Mutating a minibinder against sarcosine oxidase subunit gamma

Our target was sarcosine oxidase subunit gamma from Jannaschia seohaensis: MRDRGPHWPPETEVPEPVAFGGTILSRIRPERQTLVSGPGVLSHPGPPQIGWPEIGPEGPVALRLRRDRVLLVDGPVMAEGWDAATGCAVTDMGSGLAVLQIKGPAAFDIVGRGAELSLDTPSRSVARLVFGLEVALYRHGQADRIRLHVDRSLTGTLWAALQDAASV

We started from this 81-residue minibinder: SEELERMLREAEETVAAFEAAKAEVDAIGDEDFAELGFPLLEMRRLVEVAAGNEEQMRGVLGHVKEIHDDLLERKEAARRR

Predicted starting complex, target first:
Amino acid sequence: MRDRGPHWPPETEVPEPVAFGGTILSRIRPERQTLVSGPGVLSHPGPPQIGWPEIGPEGPVALRLRRDRVLLVDGPVMAEGWDAATGCAVTDMGSGLAVLQIKGPAAFDIVGRGAELSLDTPSRSVARLVFGLEVALYRHGQADRIRLHVDRSLTGTLWAALQDAASV
Amino acid sequence: SEELERMLREAEETVAAFEAAKAEVDAIGDEDFAELGFPLLEMRRLVEVAAGNEEQMRGVLGHVKEIHDDLLERKEAARRR
């Protein structure tokens, strides 16, 4: 629909990766980000589900946000809207969420400087407040490879906060 | 007939309720966004996807209202603290 523009800021820039010694901050572009919401969604078949601090797979993954919400990263193509058969709502979040990755020996410490709930505290959910921003926070493929999904309009804010935290 | 009139009334009520919910979603300012997070994105997307499709409007209406109420409660709780 031609009325998608006002709700999604234009994608005009991709920040270049920044290195802090052996730790690298970069932007990742998943193929798909699909939010599935509804009762019983955690019992549906799909990609492996993770919370914090589980290390997710290199391939598709289901990020547990709430008992009734999962974010599928690189999951199957799904029709958006209400699915009467499952009682779930399906939304394409790919145009609304940006993904930042911080990977390396300082990654945990840098993110931890902004986390309201200590990163040593496990959770069934990946939803966290980091530098005052709501993110989906998880480990991708490796323990020191951390990804943060954030509202696209806040990409610059989160990027700057991570850079500032890396300078301490 | 009585059945046809009921069906037309229910359709009109569904569309009206959806348009009211859409107006409330459209009124949420960008300055509140960081506190509202992913549920706001979900709500806005569902409203956009369902527009012009009565069956979709009916399916998502309760869900959209639930998200909106949750977001108002989160905003009120944050203001108090």

Every structure and every effect on binding that follows was predicted by computer, and none was measured.

We first evaluated the binder mutation E42->R, which hurt predicted binding badly. On helix 2, E42 had rested against target L35, hydrogen bonded to target S37 and formed a salt bridge with target R69. With arginine, the binder could not be placed reliably. A long, positive side chain beside R69 probably brought repulsion and crowding. The starting design remained the incumbent, our best so far.

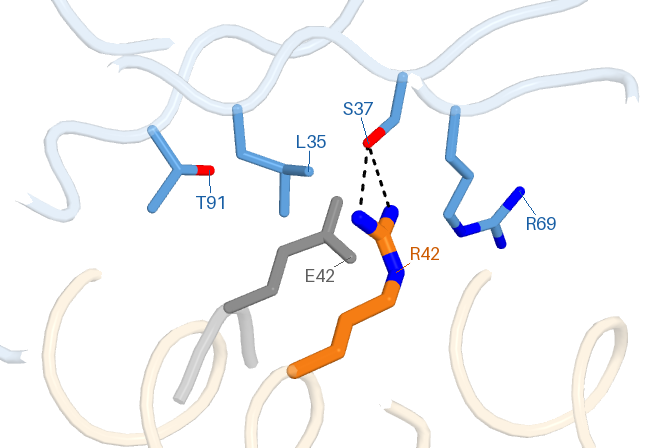
E42->R is shown with the old side chain in gray, the new one in orange, and target L35, S37, R69 and T91 in blue. Here and below, any dashes link polar atoms that lie close in one sampled model; the text follows the consensus of the predictions, so the two can differ.

Our model estimated that L41->R, next door on helix 2, greatly diminished binding. The leucine had lain against the target's M93, G96 and L97, and the mutant found no convincing pose. That nonpolar patch presumably offered little to compensate for burying a charge.

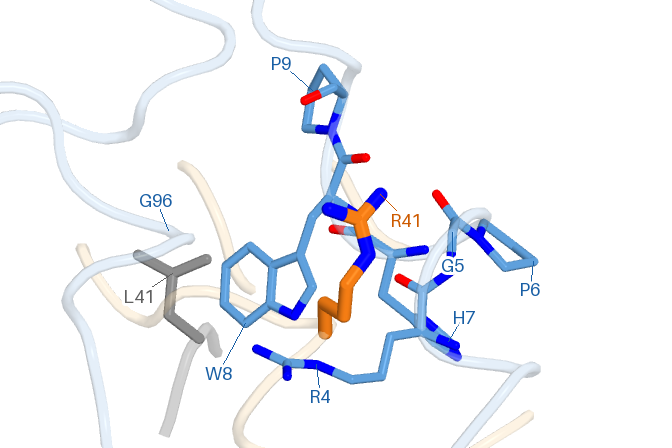
L41->R is overlaid on the incumbent's pose, near target R4, H7, W8 and G96.

L41->K appeared highly detrimental to predicted binding as well. Lysine ends in a smaller group than arginine, but it too put a charge where leucine had met target M93 and L97, and again no dependable complex emerged.

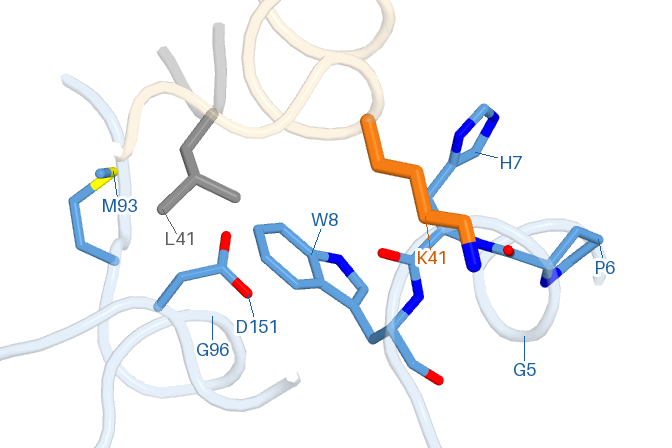
L41->K is overlaid on the incumbent's pose, near target W8, M93, G96 and D151.

Next we evaluated Q56->E, on helix 3, which sharply hurt modelled binding. The glutamine had touched target G81 and W82 and hydrogen bonded to the W82 backbone. Glutamate has nearly the same shape, but its charged side chain cannot donate a hydrogen bond. That may explain the loss, although there was no trustworthy pose to inspect.

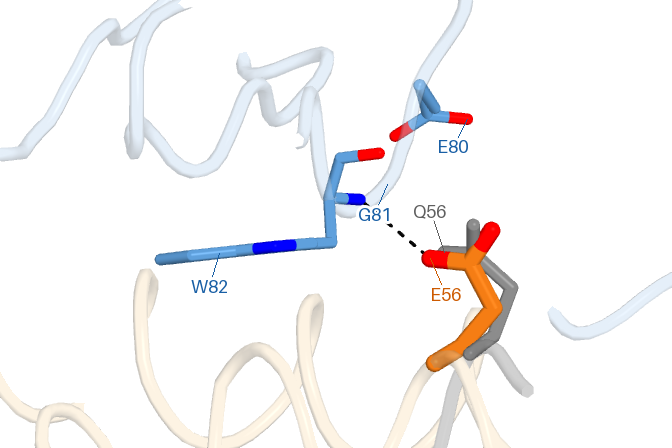
Q56->E is shown with target E80, G81 and W82.

Our model estimated that F38->Y, on helix 2, greatly boosted binding. The phenylalanine had sat among target L65, L97, A136 and H149. With tyrosine the pose shifted, and the ring met target L35, L65, R66 and R69. Binder K22 also replaced binder R74 as a salt bridge partner of target E134. The gain may have owed as much to this repositioning as to the hydroxyl itself. This candidate became the incumbent.

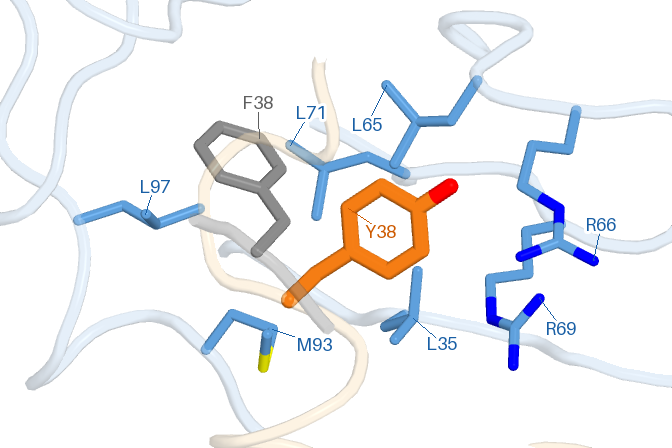
F38->Y is shown with target L35, L65, R66, R69 and L97.

R44->E, also on helix 2, appeared beneficial to computed binding, and was carried forward. Neither side chain held a steady contact with the target in this comparison, though a negative charge may have been more comfortable near target R2 and R4. Farther away, binder E31 left the like charge of target E116 and settled against target L117, R128 and the L129 backbone.

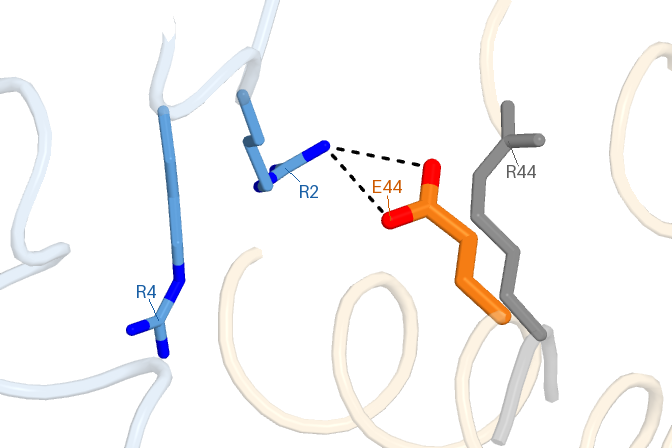
R44->E is shown with target R2 and R4.

We then evaluated E35->D, Y38->F and E66->R together, which helped predicted binding. In the incumbent, Y38 had come to lie against target L65 and L97, hydrogen bonding to the backbone of target A136 and H149. The restored phenylalanine gave up those bonds and nestled among target L65, L97, V135 and A136. On helix 2, the shorter D35 lost the salt bridge to target R69, while binder R66, on helix 3, only grazed target W82. No one mutation could take the credit, and all three entered the new incumbent.

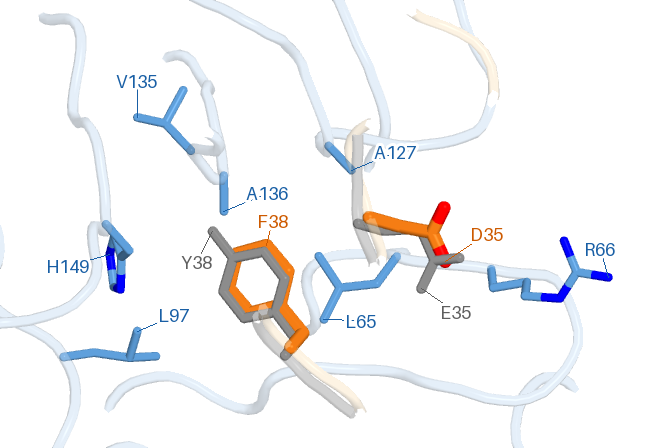
Y38->F and E35->D are shown with target L65, R66, L97, V135, A136 and H149.

Our model estimated that D30->A, F38->I and P39->S together left binding about the same, so the incumbent stayed. Isoleucine kept contact with target L65 and L97 and reached L35, suggesting that a branched hydrophobic side chain could stand in for the ring. Serine only skimmed target R69, where the proline had rested, and loop position 30 remained at the fringe of target L129.

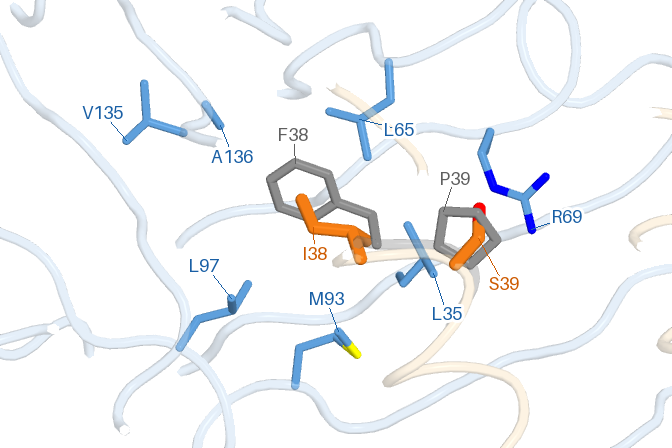
F38->I and P39->S are shown with target L35, L65, R69 and L97.

A34->R, early in helix 2, appeared inconsequential for predicted binding and was not kept. The alanine had tucked against target R128 and L129. Arginine retained L129 and added a salt bridge to target E134, but the backbone of binder G37 lost its hydrogen bond to that same glutamate. The gains and losses may simply have cancelled.

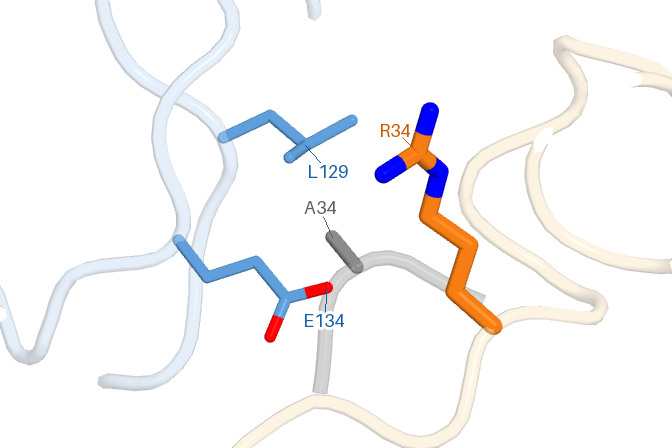
A34->R is shown with target L129 and E134, the old binder overlaid on the new pose.

We evaluated the loop mutation F33->W, which hurt modelled binding. In the incumbent, F33 only brushed target E134, and tryptophan found no lasting partner. Binder L36 displaced binder A34 against target R128 and L129, and the hydrogen bond from binder G37 to target E134 disappeared. The larger ring therefore seemed to act indirectly, by disturbing its neighbours.

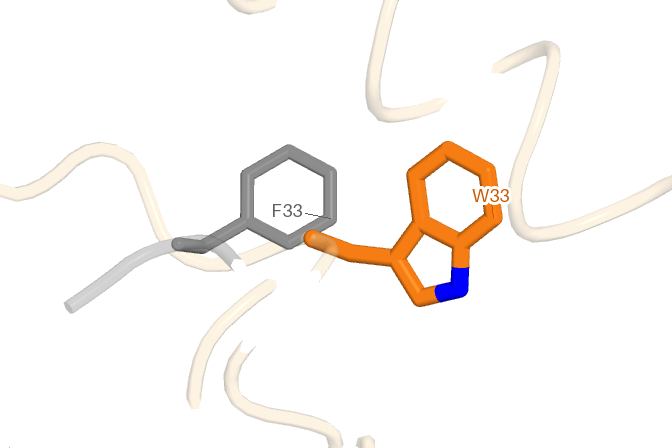
F33->W is shown with no target residue close enough to draw.

Our model estimated that E12->R, F38->M and R66->E together made little difference to binding, and the incumbent held. Methionine, flexible and nonpolar, preserved the contacts with target L65 and L97, though not with V135 and A136. Binder position 12, on helix 1, lost only a glancing contact with target M1, as position 66 did with target W82.

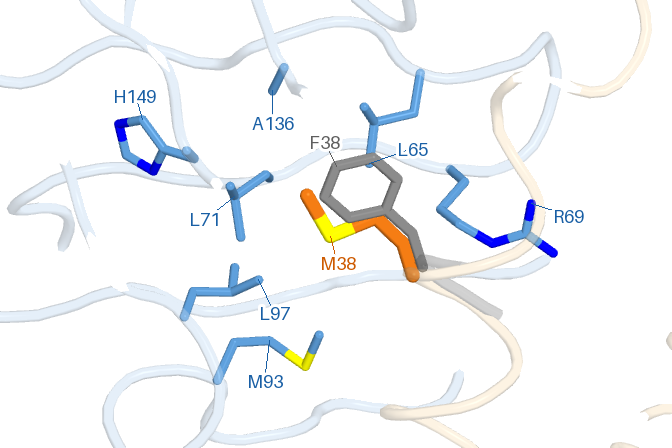
F38->M is shown with target L65, L97, A136 and H149.

E42->A appeared inconsequential for computed binding and was not adopted. Alanine gave up the glutamate's contacts with target L35, S37 and R69 and lay against target T91 and M93, while binder D35 picked up a salt bridge to target R69. Recall how poorly arginine fared here in the starting design. The likely trouble there was the added charge or bulk, since the glutamate itself now looked dispensable.

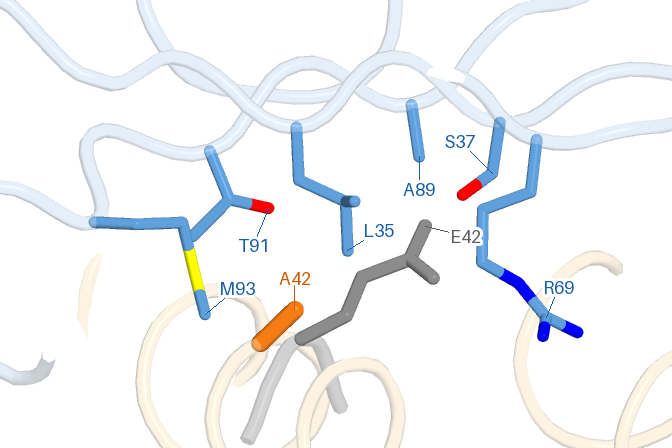
E42->A is shown with target L35, S37, R69, T91 and M93.

We evaluated G29->F, in the binder's loop, which neither helped nor hurt predicted binding. Glycine had scarcely reached target L129, whereas phenylalanine leaned on target G132. A ring at the rim of the interface may have buried too little surface to matter, and the glycine stayed.

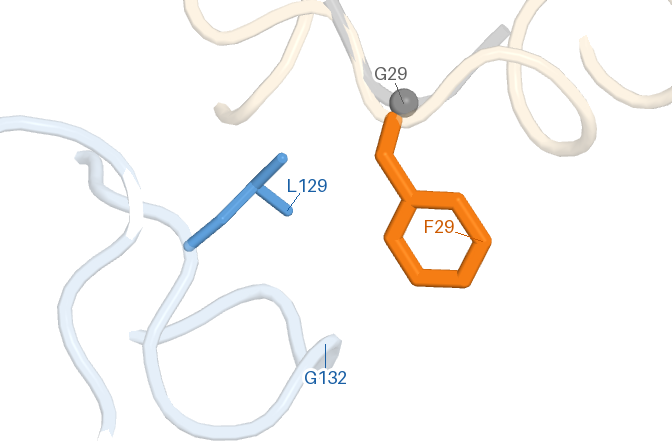
G29->F is shown with target L129 and G132.

Our model estimated that I67->L, on helix 3, did not appreciably change binding. Both side chains made only marginal contact with target R69, so moving a branch point probably altered little that the target could feel. The incumbent remained.

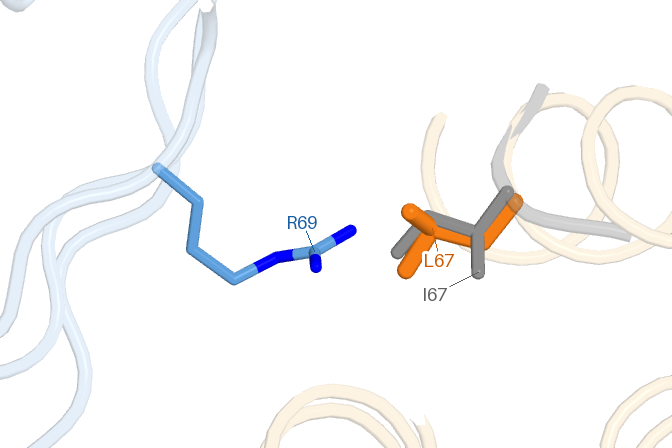
I67->L is shown with target R69.

The combination of F38->E, L46->F and R66->M appeared severely detrimental to predicted binding, and gave no reliable pose. F38 had occupied the nonpolar patch around target L65 and L97, where a carboxylate would be costly to bury. But L46, on helix 2, had fitted against target G81, A89 and T91, where a ring might be too large. Binder R66, which hardly met target W82, was a weaker suspect, though this candidate could not separate the three.

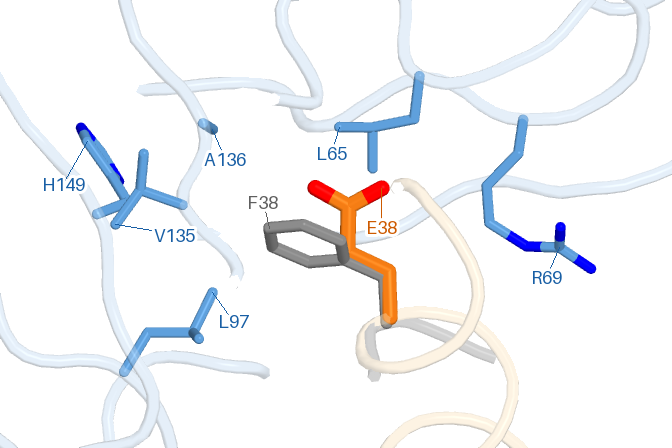
F38->E is overlaid on the incumbent's pose, among target L65, L97, V135 and A136.

We evaluated E48->H, on helix 2, which left modelled binding much as it was. Neither residue engaged the target consistently, which probably explained the indifference. Binder L41 gained a contact with target D151 to no evident benefit, and the mutation was not kept.

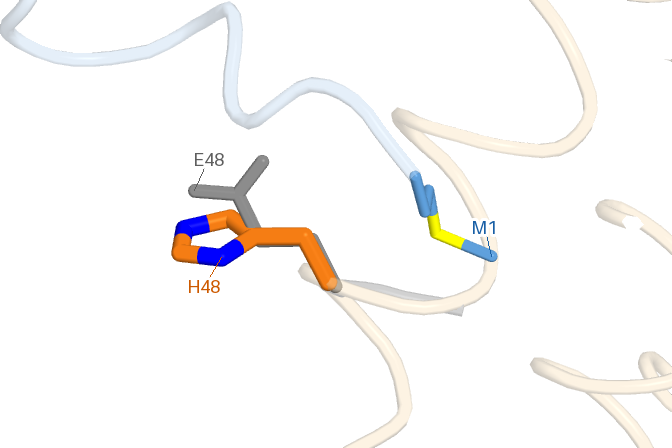
E48->H is shown with target M1.

Our model estimated that E44->T left binding essentially unchanged, so the glutamate stayed. In this incumbent, E44 formed salt bridges with target R2 and R4, and threonine made no steady contact. Those bridges thus seemed to be worth little, and the earlier benefit of R44->E may have come mainly from removing the arginine.

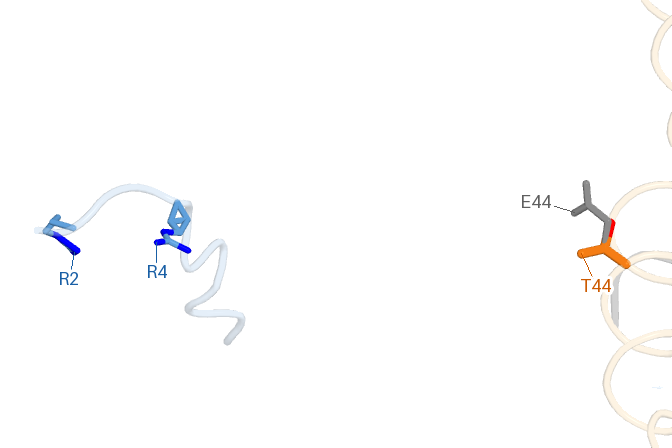
E44->T is shown with target R2 and R4.

The best design overall was therefore the seventh candidate, predicted to bind far better than the start. It carried E35->D, R44->E and E66->R, with position 38 back at phenylalanine: SEELERMLREAEETVAAFEAAKAEVDAIGDEDFADLGFPLLEMERLVEVAAGNEEQMRGVLGHVKRIHDDLLERKEAARRR

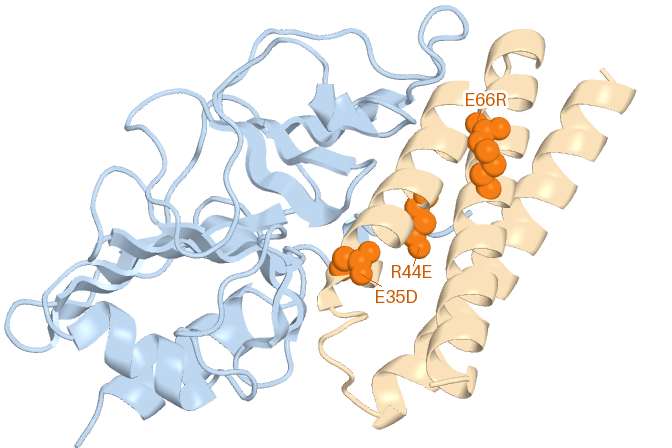
The final complex is shown with the target in pale blue, the binder in pale orange and the side chains that differ from the start as orange spheres.

So what did this target want from a binder? The predictions favored a nonpolar face on helix 2, with F38 against target L65, L97, V135 and A136, and L41 against target M93 and L97. Position 38 allowed some variety. Tyrosine was a large predicted gain in the starting design, phenylalanine served in the best one, and isoleucine and methionine were tolerated alongside other mutations. On helix 3, the predictions favored a neutral glutamine over glutamate at position 56, by the backbone of target W82.

Around those positions, they accepted glutamate or alanine at 42, beside target R69, and glutamate or threonine at 44, near target R2 and R4, while arginine fared worse at both. The final model also paired binder R45 with target E80, binder H63 with target S37 and binder D70 with target R66, and set binder L46 against target A89 and T91, but no candidate tested these individually.

The things to avoid, by these predictions, were positive charge at 41, 42 and 44, negative charge at 56 and probably at 38, and tryptophan at 33. New contacts at the rim, from positions 29 and 34, brought no computed advantage.